What changes helped or hurt a 64-residue minibinder against arylformamidase

The target is arylformamidase, the enzyme that hydrolyzes N-formylkynurenine in tryptophan breakdown; the chain used here may be only one domain of it.

Target sequence: MKATIEYNSRKIEIDVSKPIDISIAIDVSKQNVNAWYLDDPKIFPEEVDGENISVENGAVVNFNSIHFNPHSHITHTECVGHITEKVHSVNQNLKHYFHLAELITIAPIEVDGDLVIATKQLKMALRNKKRDAVVIRTLPNLTDKKSMKYSNTNPTYLLEETAVFLKEKGIKHLLVDLPSVDKEKDEGKLLAHNAFWNTDGALRMDATITEFIYVPNEVTDGEYLLNLMVAPFENDATPSKPILYKINK
Starting binder sequence: MSRFLEKLDEETLDFLVHQLGQMAKYGDEELMRAYIAYLAEFLGSDDEDEVLAFFREVMEERRR

All structures and outcomes here are computed, not measured: binding was judged from predicted complexes and how confident their interfaces looked. Whether any of these designs really binds is unknown.

The binder used two helices. On helix 2, T12, F15 and L16 lay against a target patch containing Q121 and M124, with E11 beside the target's K120. Further along, H18, Q19 and Q22 met the target's 105-107 strand end, where backbone groups were open to H-bonds, and M23 and Y26 reached the target's L139 and P140. On helix 3, E30, L31, A34, Y35 and Y38 faced target loops containing N217, E218, T220 and D221, and F42 came back to M124 and R127. So the site mixed greasy, polar and charged areas. Each design below was built on the running best at that point.

1. The first design carried L16F on helix 2. The binder's L16 had packed against the target's M124. For the L16F variant, predicted affinity for the target relative to the running best rose, so F16 was carried forward. The modelled contacts don't explain it: F16 made no steady contact with the target, T12 and F42 no longer packed on M124, and H18 lost its H-bond to the backbone of P108.

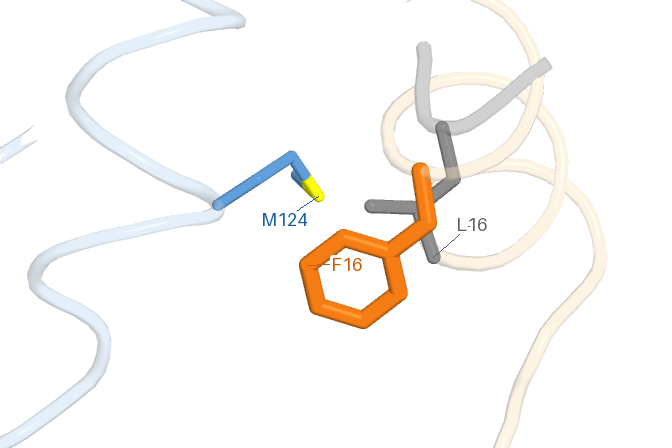
Close-up of L16F, with the old side chain in gray, the new one in orange and the target's M124 in blue. Here and below, any dashes link polar atoms that lie close in one sampled model; the text counts only contacts that most of the models share.

2. Next was F15Y, one position earlier on helix 2. In the running best, the binder's F15 packed on the target's Q121 and M124. So, the F15Y variant versus the running best: the variant was predicted to bind weaker, and F15 stayed. Y15 kept both contacts, while E11 gained packing on K120 and T12 on M124. The likely problem is the added hydroxyl, which makes the ring more polar where it meets a largely greasy patch.

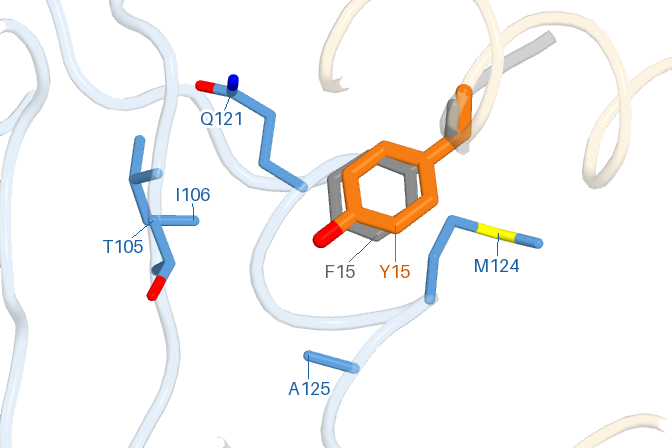
Close-up of F15Y with the target's T105, I106, Q121, M124 and A125.

3. M23I changed a helix 2 residue whose side chain packed on the target's T105 and L139. For binding to the target, M23I was predicted to be beneficial, and I23 was carried forward. The new side chain itself only grazed L139. Elsewhere, T12 gained an H-bond to R127, F15 reached A125 and Y38 reached G222, but E11 lost its salt bridge with K120, H18 its H-bond to the backbone of A107, and Q19 its packing on I106. Isoleucine stays hydrophobic beside L139, but that doesn't account for the gain, and the mixed contacts don't settle it.

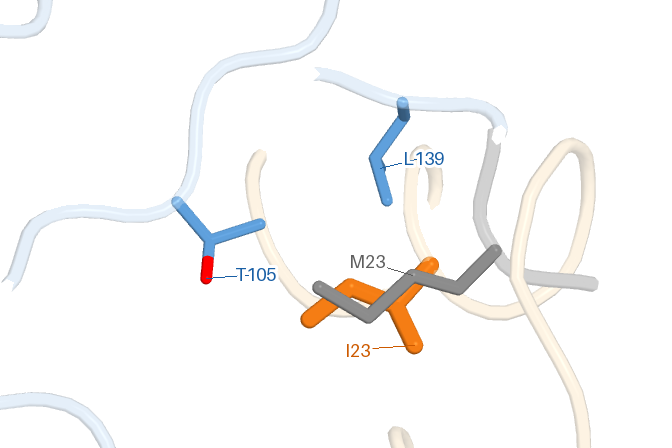
Close-up of M23I with the target's T105 and L139.

4. Y38F removed a hydroxyl from helix 3. The binder's Y38 had packed on the target's D221 and G222. The Y38F variant's predicted grip on the target was much looser than before, so Y38 was kept. F38 still packed on D221 but lost G222. Q19 recovered contacts with I106 and A107, including an H-bond to the A107 backbone, while E11 lost M124, T12 lost its H-bond to R127 and F15 lost A125. Losing a polar group beside an acidic residue may have hurt, though no H-bond from Y38 had been modelled, so this is tentative.

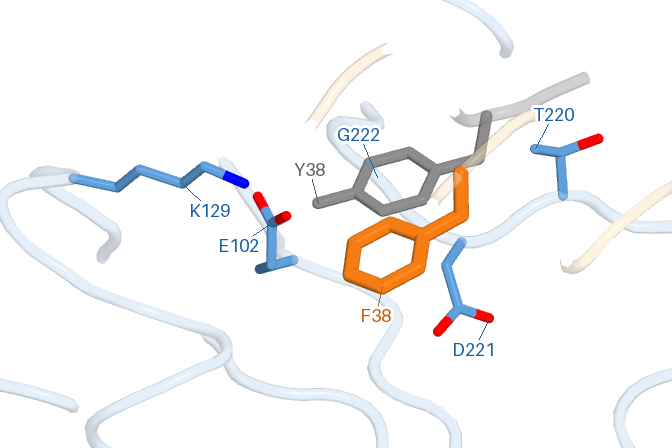
Close-up of Y38F with the target's E102, K129, T220, D221 and G222.

5. L31M swapped one hydrophobic side chain for another on helix 3, where the binder's L31 packed on the target's N217. According to the structural model, L31M strongly decreased predicted binding to the target, and L31 stayed. Oddly, M31 touched more than L31 had: R137, L139 and N217. Around it, Y26 moved from L139 to P140, D28 gained packing on N217, E30 lost it, and E11 lost M124. The contacts don't explain so large a drop.

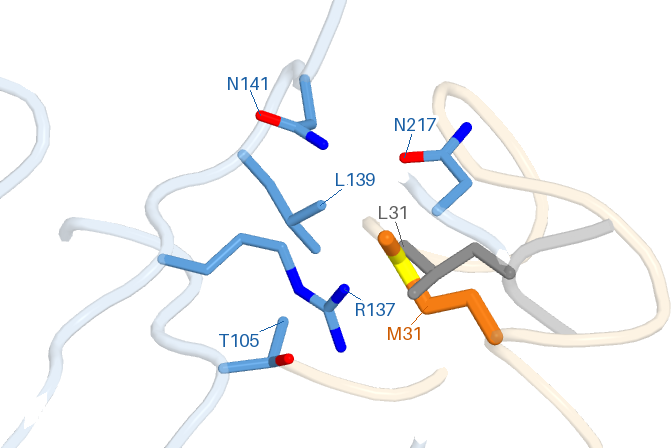
Close-up of L31M with the target's R137, L139, N141, N217 and T105.

6. E11F put a large aromatic ring in place of an acid on helix 2. The binder's E11 was packing on the target's M124 at this stage. Computationally, the binder carrying E11F bound far less favorably than the running best, and E11 was retained. The model couldn't settle on a trustworthy placement for this variant, so there are no new contacts to interpret. One plausible reason is the loss of a negative charge near the target's basic K120 and R127.

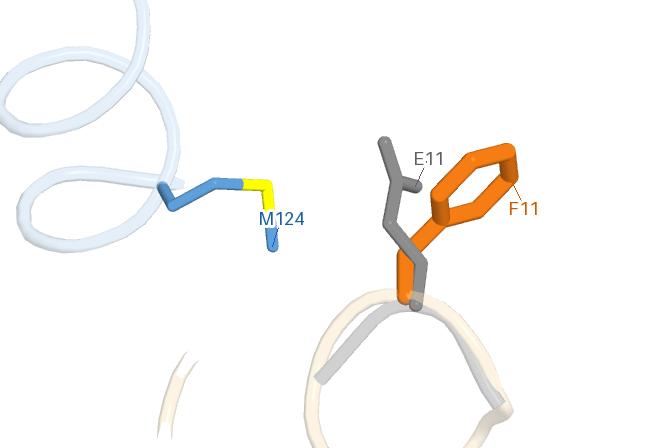
Close-up of E11F, laid onto the earlier design's pose, with the target's M124.

7. Q19N shortened an amide side chain on helix 2. The binder's Q19 had made an H-bond to the backbone of the target's T105. For the Q19N variant, predicted affinity for the target relative to the running best rose, and N19 was carried forward. N19 made H-bonds to the backbone of both T105 and A107 and packed on L139. F15 gained I106, and H18 regained its H-bond to the A107 backbone plus packing there; Y26 lost L139 and Y38 lost G222. The shorter amide probably kept the polarity this exposed backbone needs while fitting more closely.

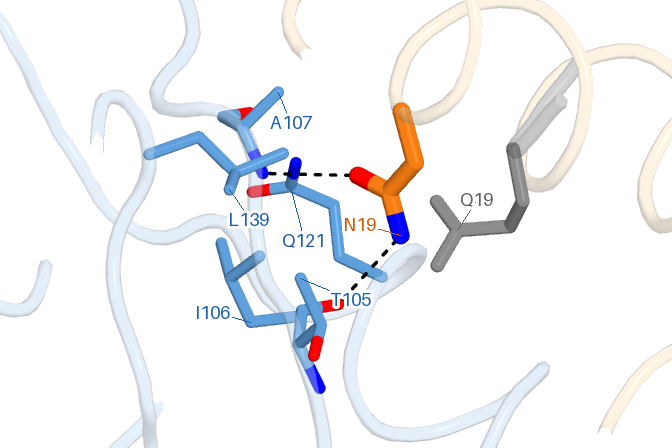
Close-up of Q19N with the target's T105, I106, A107, Q121 and L139.

8. F42Y added a hydroxyl near the end of helix 3, where the binder's F42 packed on the target's R127. So, the F42Y variant versus the running best: they were predicted to bind about the same, and F42 stayed for now. Y42 made only slight contact with R127. Both side chains are aromatic and similar in size, which may be why the swap cost so little.

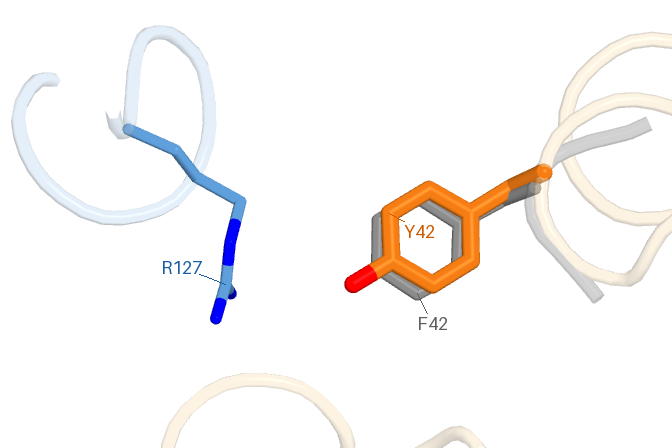
Close-up of F42Y with the target's R127.

9. Y38F/F42Y combined two mutations already seen singly. The binder's Y38 packed on the target's D221, and F42 on R127. For binding to the target, Y38F/F42Y was predicted to be roughly neutral, and neither mutation was kept. F38 held on to D221, while Y42 had no lasting contact. Y38F alone had looked far worse, but on an earlier running best that still had Q19. Whether N19 or Y42 softened the loss can't be told from these designs.

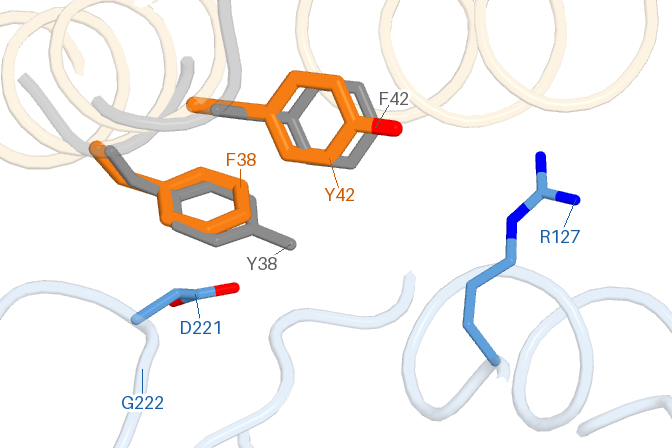
Close-up of Y38F/F42Y with the target's R127, D221 and G222.

10. E30S replaced an acid at the start of helix 3. The binder's E30 packed on the target's N217 and E218, with its negative charge close to that of E218. The E30S variant's predicted grip on the target was about as tight as before, and E30 stayed. S30 made only light contact with the same two residues. The lost packing may have been offset by relief of the charge repulsion.

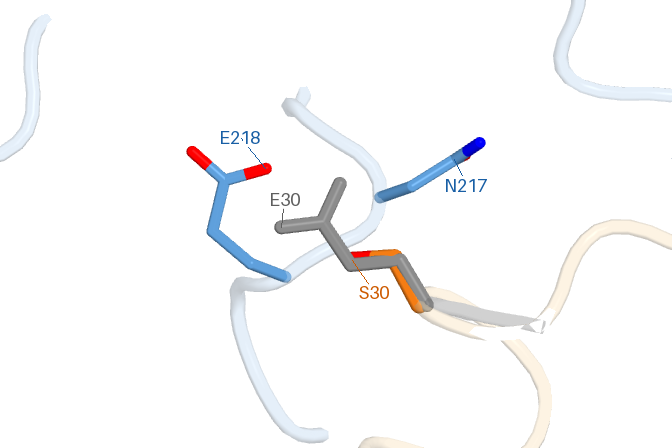
Close-up of E30S with the target's N217 and E218.

11. L31E returned to the helix 3 leucine that packed on the target's N217, this time introducing a charge. According to the structural model, L31E decreased predicted binding to the target, and L31 was kept again. E31 still packed on N217, but D28 lost its H-bond to N217 and E30 its packing there. Swapping a hydrophobic side chain for a charged one probably hurt, although L31M had shown that staying hydrophobic wasn't enough by itself.

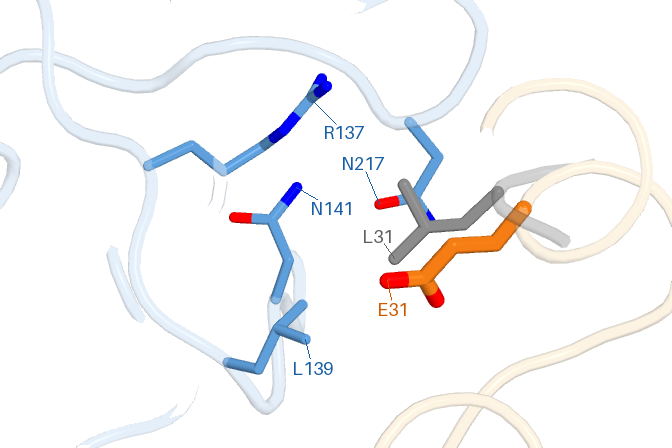
Close-up of L31E with the target's R137, L139, N141 and N217.

12. A37P/F42Y paired a proline within helix 3 with the tyrosine tried before. The binder's A37 had just brushed the target's T220, and F42 packed on R127. Computationally, the binder carrying A37P/F42Y bound unfavorably compared with the running best, which stayed as it was. P37 made no steady contact. Y42 packed on R127 and made an H-bond to the M124 backbone, and the backbone of A34 made one to T220, but T12 lost its H-bond to R127 and Y35 its packing on T105. Since F42Y alone was about neutral, suspicion falls on A37P, as proline tends to disturb helices; A37P was never tested alone.

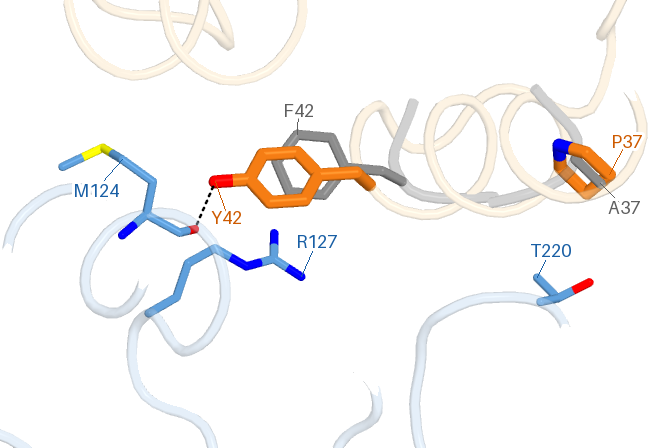
Close-up of A37P/F42Y with the target's M124, R127 and T220.

13. T12A/F42Y joined that tyrosine to a smaller side chain on helix 2. The binder's T12 made an H-bond to the target's R127, and F42 packed on the same residue. For the T12A/F42Y variant, predicted affinity for the target relative to the running best rose, and both mutations were carried forward. A12, Y42 and F16 now all packed on M124. Small, nonpolar alanine may suit that greasy methionine better than threonine. F42Y alone had been about neutral, so T12A or the pairing probably mattered, but T12A wasn't isolated.

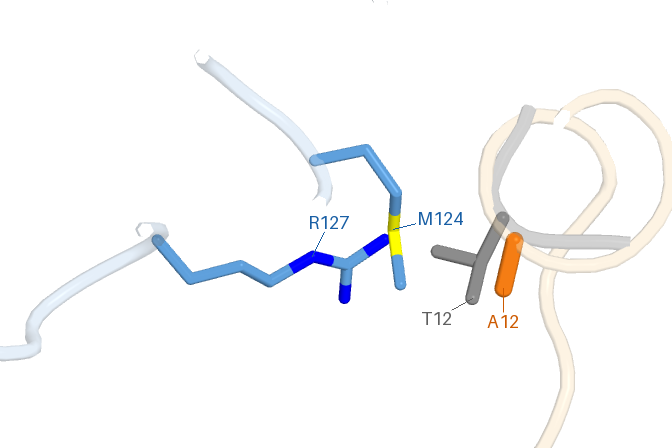
Close-up of T12A with the target's M124 and R127.

14. A34S added a small polar group on helix 3, where the binder's A34 packed on the target's E218 and T220. So, the A34S variant versus the running best: they were predicted to bind about the same, and A34 stayed. S34 made an H-bond to the backbone of N217 and still packed on E218, but lost T220. The new polar contact may simply have paid for the lost packing.

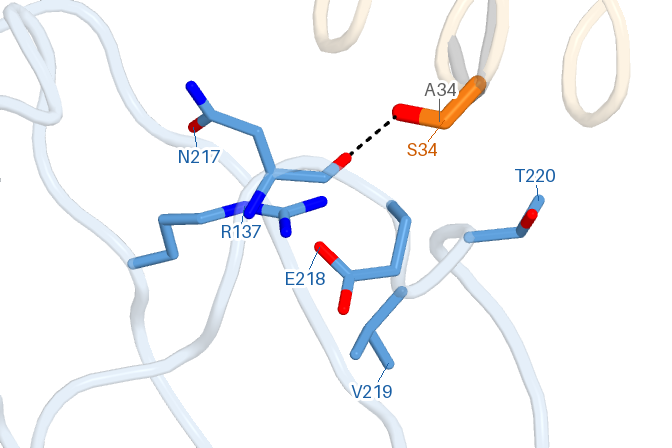
Close-up of A34S with the target's R137, N217, E218, V219 and T220.

15. F15I/A34S combined that serine with a smaller side chain at F15. The binder's F15 now packed on the target's I106, Q121, M124 and A125, and A34 on E218 and T220. For binding to the target, F15I/A34S was predicted to be detrimental, and neither mutation was kept. I15 packed on only K120 and M124. S34 made its H-bond to the N217 backbone and kept both packing contacts; E11 gained K120 and Y42 gained R127, but D9 lost a salt bridge with R127. With A34S about neutral alone, F15I is the likelier culprit, since isoleucine is smaller than phenylalanine and covered less of the patch.

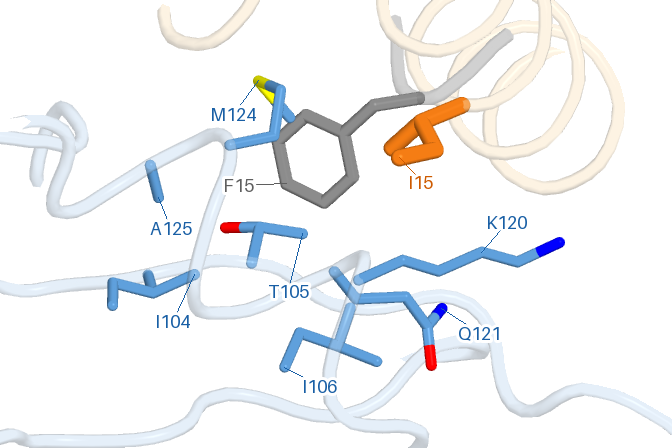
Close-up of F15I with the target's I104, T105, I106, K120, Q121, M124 and A125.

16. N19H put a ring where the binder's N19 made H-bonds to the backbone of the target's T105 and A107 and packed on L139. The N19H variant's predicted grip on the target was looser than before, so N19 stayed. H19 kept both H-bonds but exchanged L139 for I106 and A107. F15 lost I106 and A125, and H18 lost its H-bond to the P108 backbone. The bulkier side chain may have crowded its neighbors.

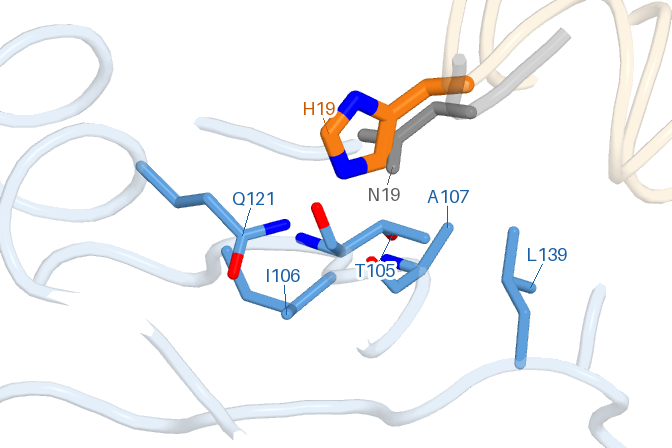
Close-up of N19H with the target's T105, I106, A107, Q121 and L139.

17. R63A removed a positive charge from helix 4, near the binder's C-terminus, where R63 had no steady contact with the target. According to the structural model, R63A left predicted binding to the target essentially unaffected, and R63 was retained. A63 touched nothing on the target either, which fits a position away from the interface.

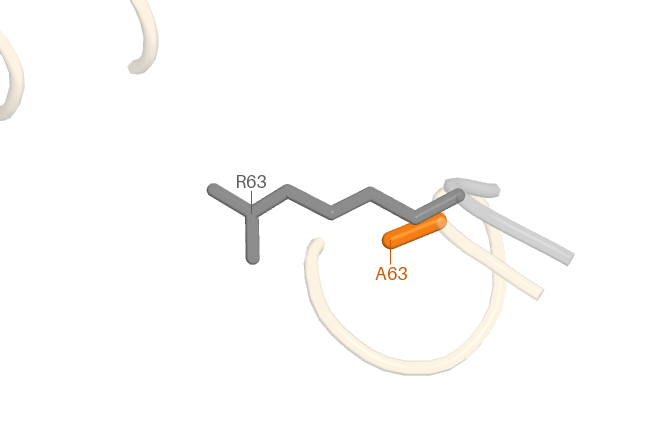
Close-up of R63A, with no target residue close enough to be drawn.

18. Q22V replaced a polar side chain on helix 2 with a hydrophobic one. The binder's Q22 packed on the target's A107 and L139. Computationally, the binder carrying Q22V bound comparably to the running best, and Q22 stayed. V22 packed on the same two residues, so the polar end of Q22 was probably contributing little.

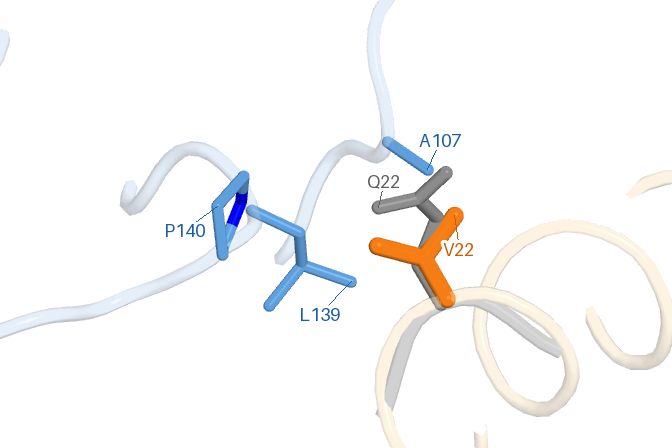
Close-up of Q22V with the target's A107, L139 and P140.

The overall best was therefore the T12A/F42Y design, which also carried L16F, M23I and Q19N. It was predicted to bind far better than the starting binder, with a confidently modelled interface.

Final binder sequence: MSRFLEKLDEEALDFFVHNLGQIAKYGDEELMRAYIAYLAEYLGSDDEDEVLAFFREVMEERRR

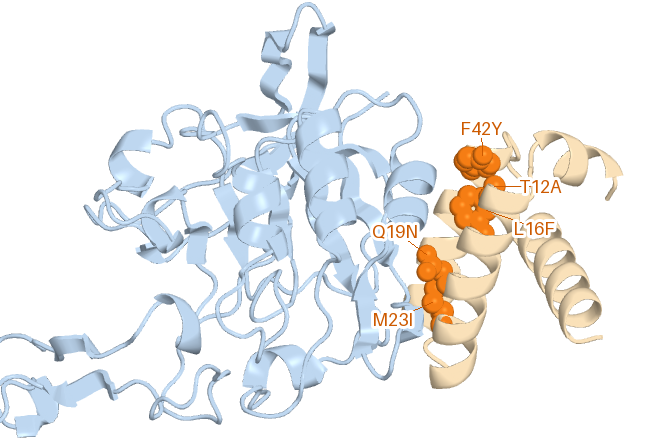
The whole final complex, with the target in pale blue, the binder in pale orange and the side chains that differ from the start shown as orange spheres.

What does this target want from a binder? The predictions favor a large, purely hydrophobic aromatic at binder position 15, facing the target's I106, Q121, M124 and A125. Tyrosine lost ground there, and isoleucine probably did too, though it was tested alongside A34S. Alanine at 12 and tyrosine at 42 worked as a pair around M124. Phenylalanine at 16 and isoleucine at 23 were also favored, for reasons the contacts leave open.

At position 19, the predictions favor a short amide that can make H-bonds to the backbone of the target's T105 and A107. Asparagine did better than glutamine, and histidine fell behind despite keeping both H-bonds. H18 supports the same stretch in the final model. Acids suit the basic edge: D9 and E11 both paired with the target's R127, and E41 with K249. Replacing E11 with phenylalanine was strongly disfavored.

On helix 3, keep leucine at 31, since both methionine and glutamate did worse. Tyrosine at 38 is the safer choice beside D221, though its value seemed to depend on the surrounding sequence. Positions 22, 30 and 34 tolerated the single changes tried, as did 63, which lies off the interface. Avoid a greasy ring at 11, a charge at 31, added polarity or lost bulk at 15, and, with less certainty, proline at 37.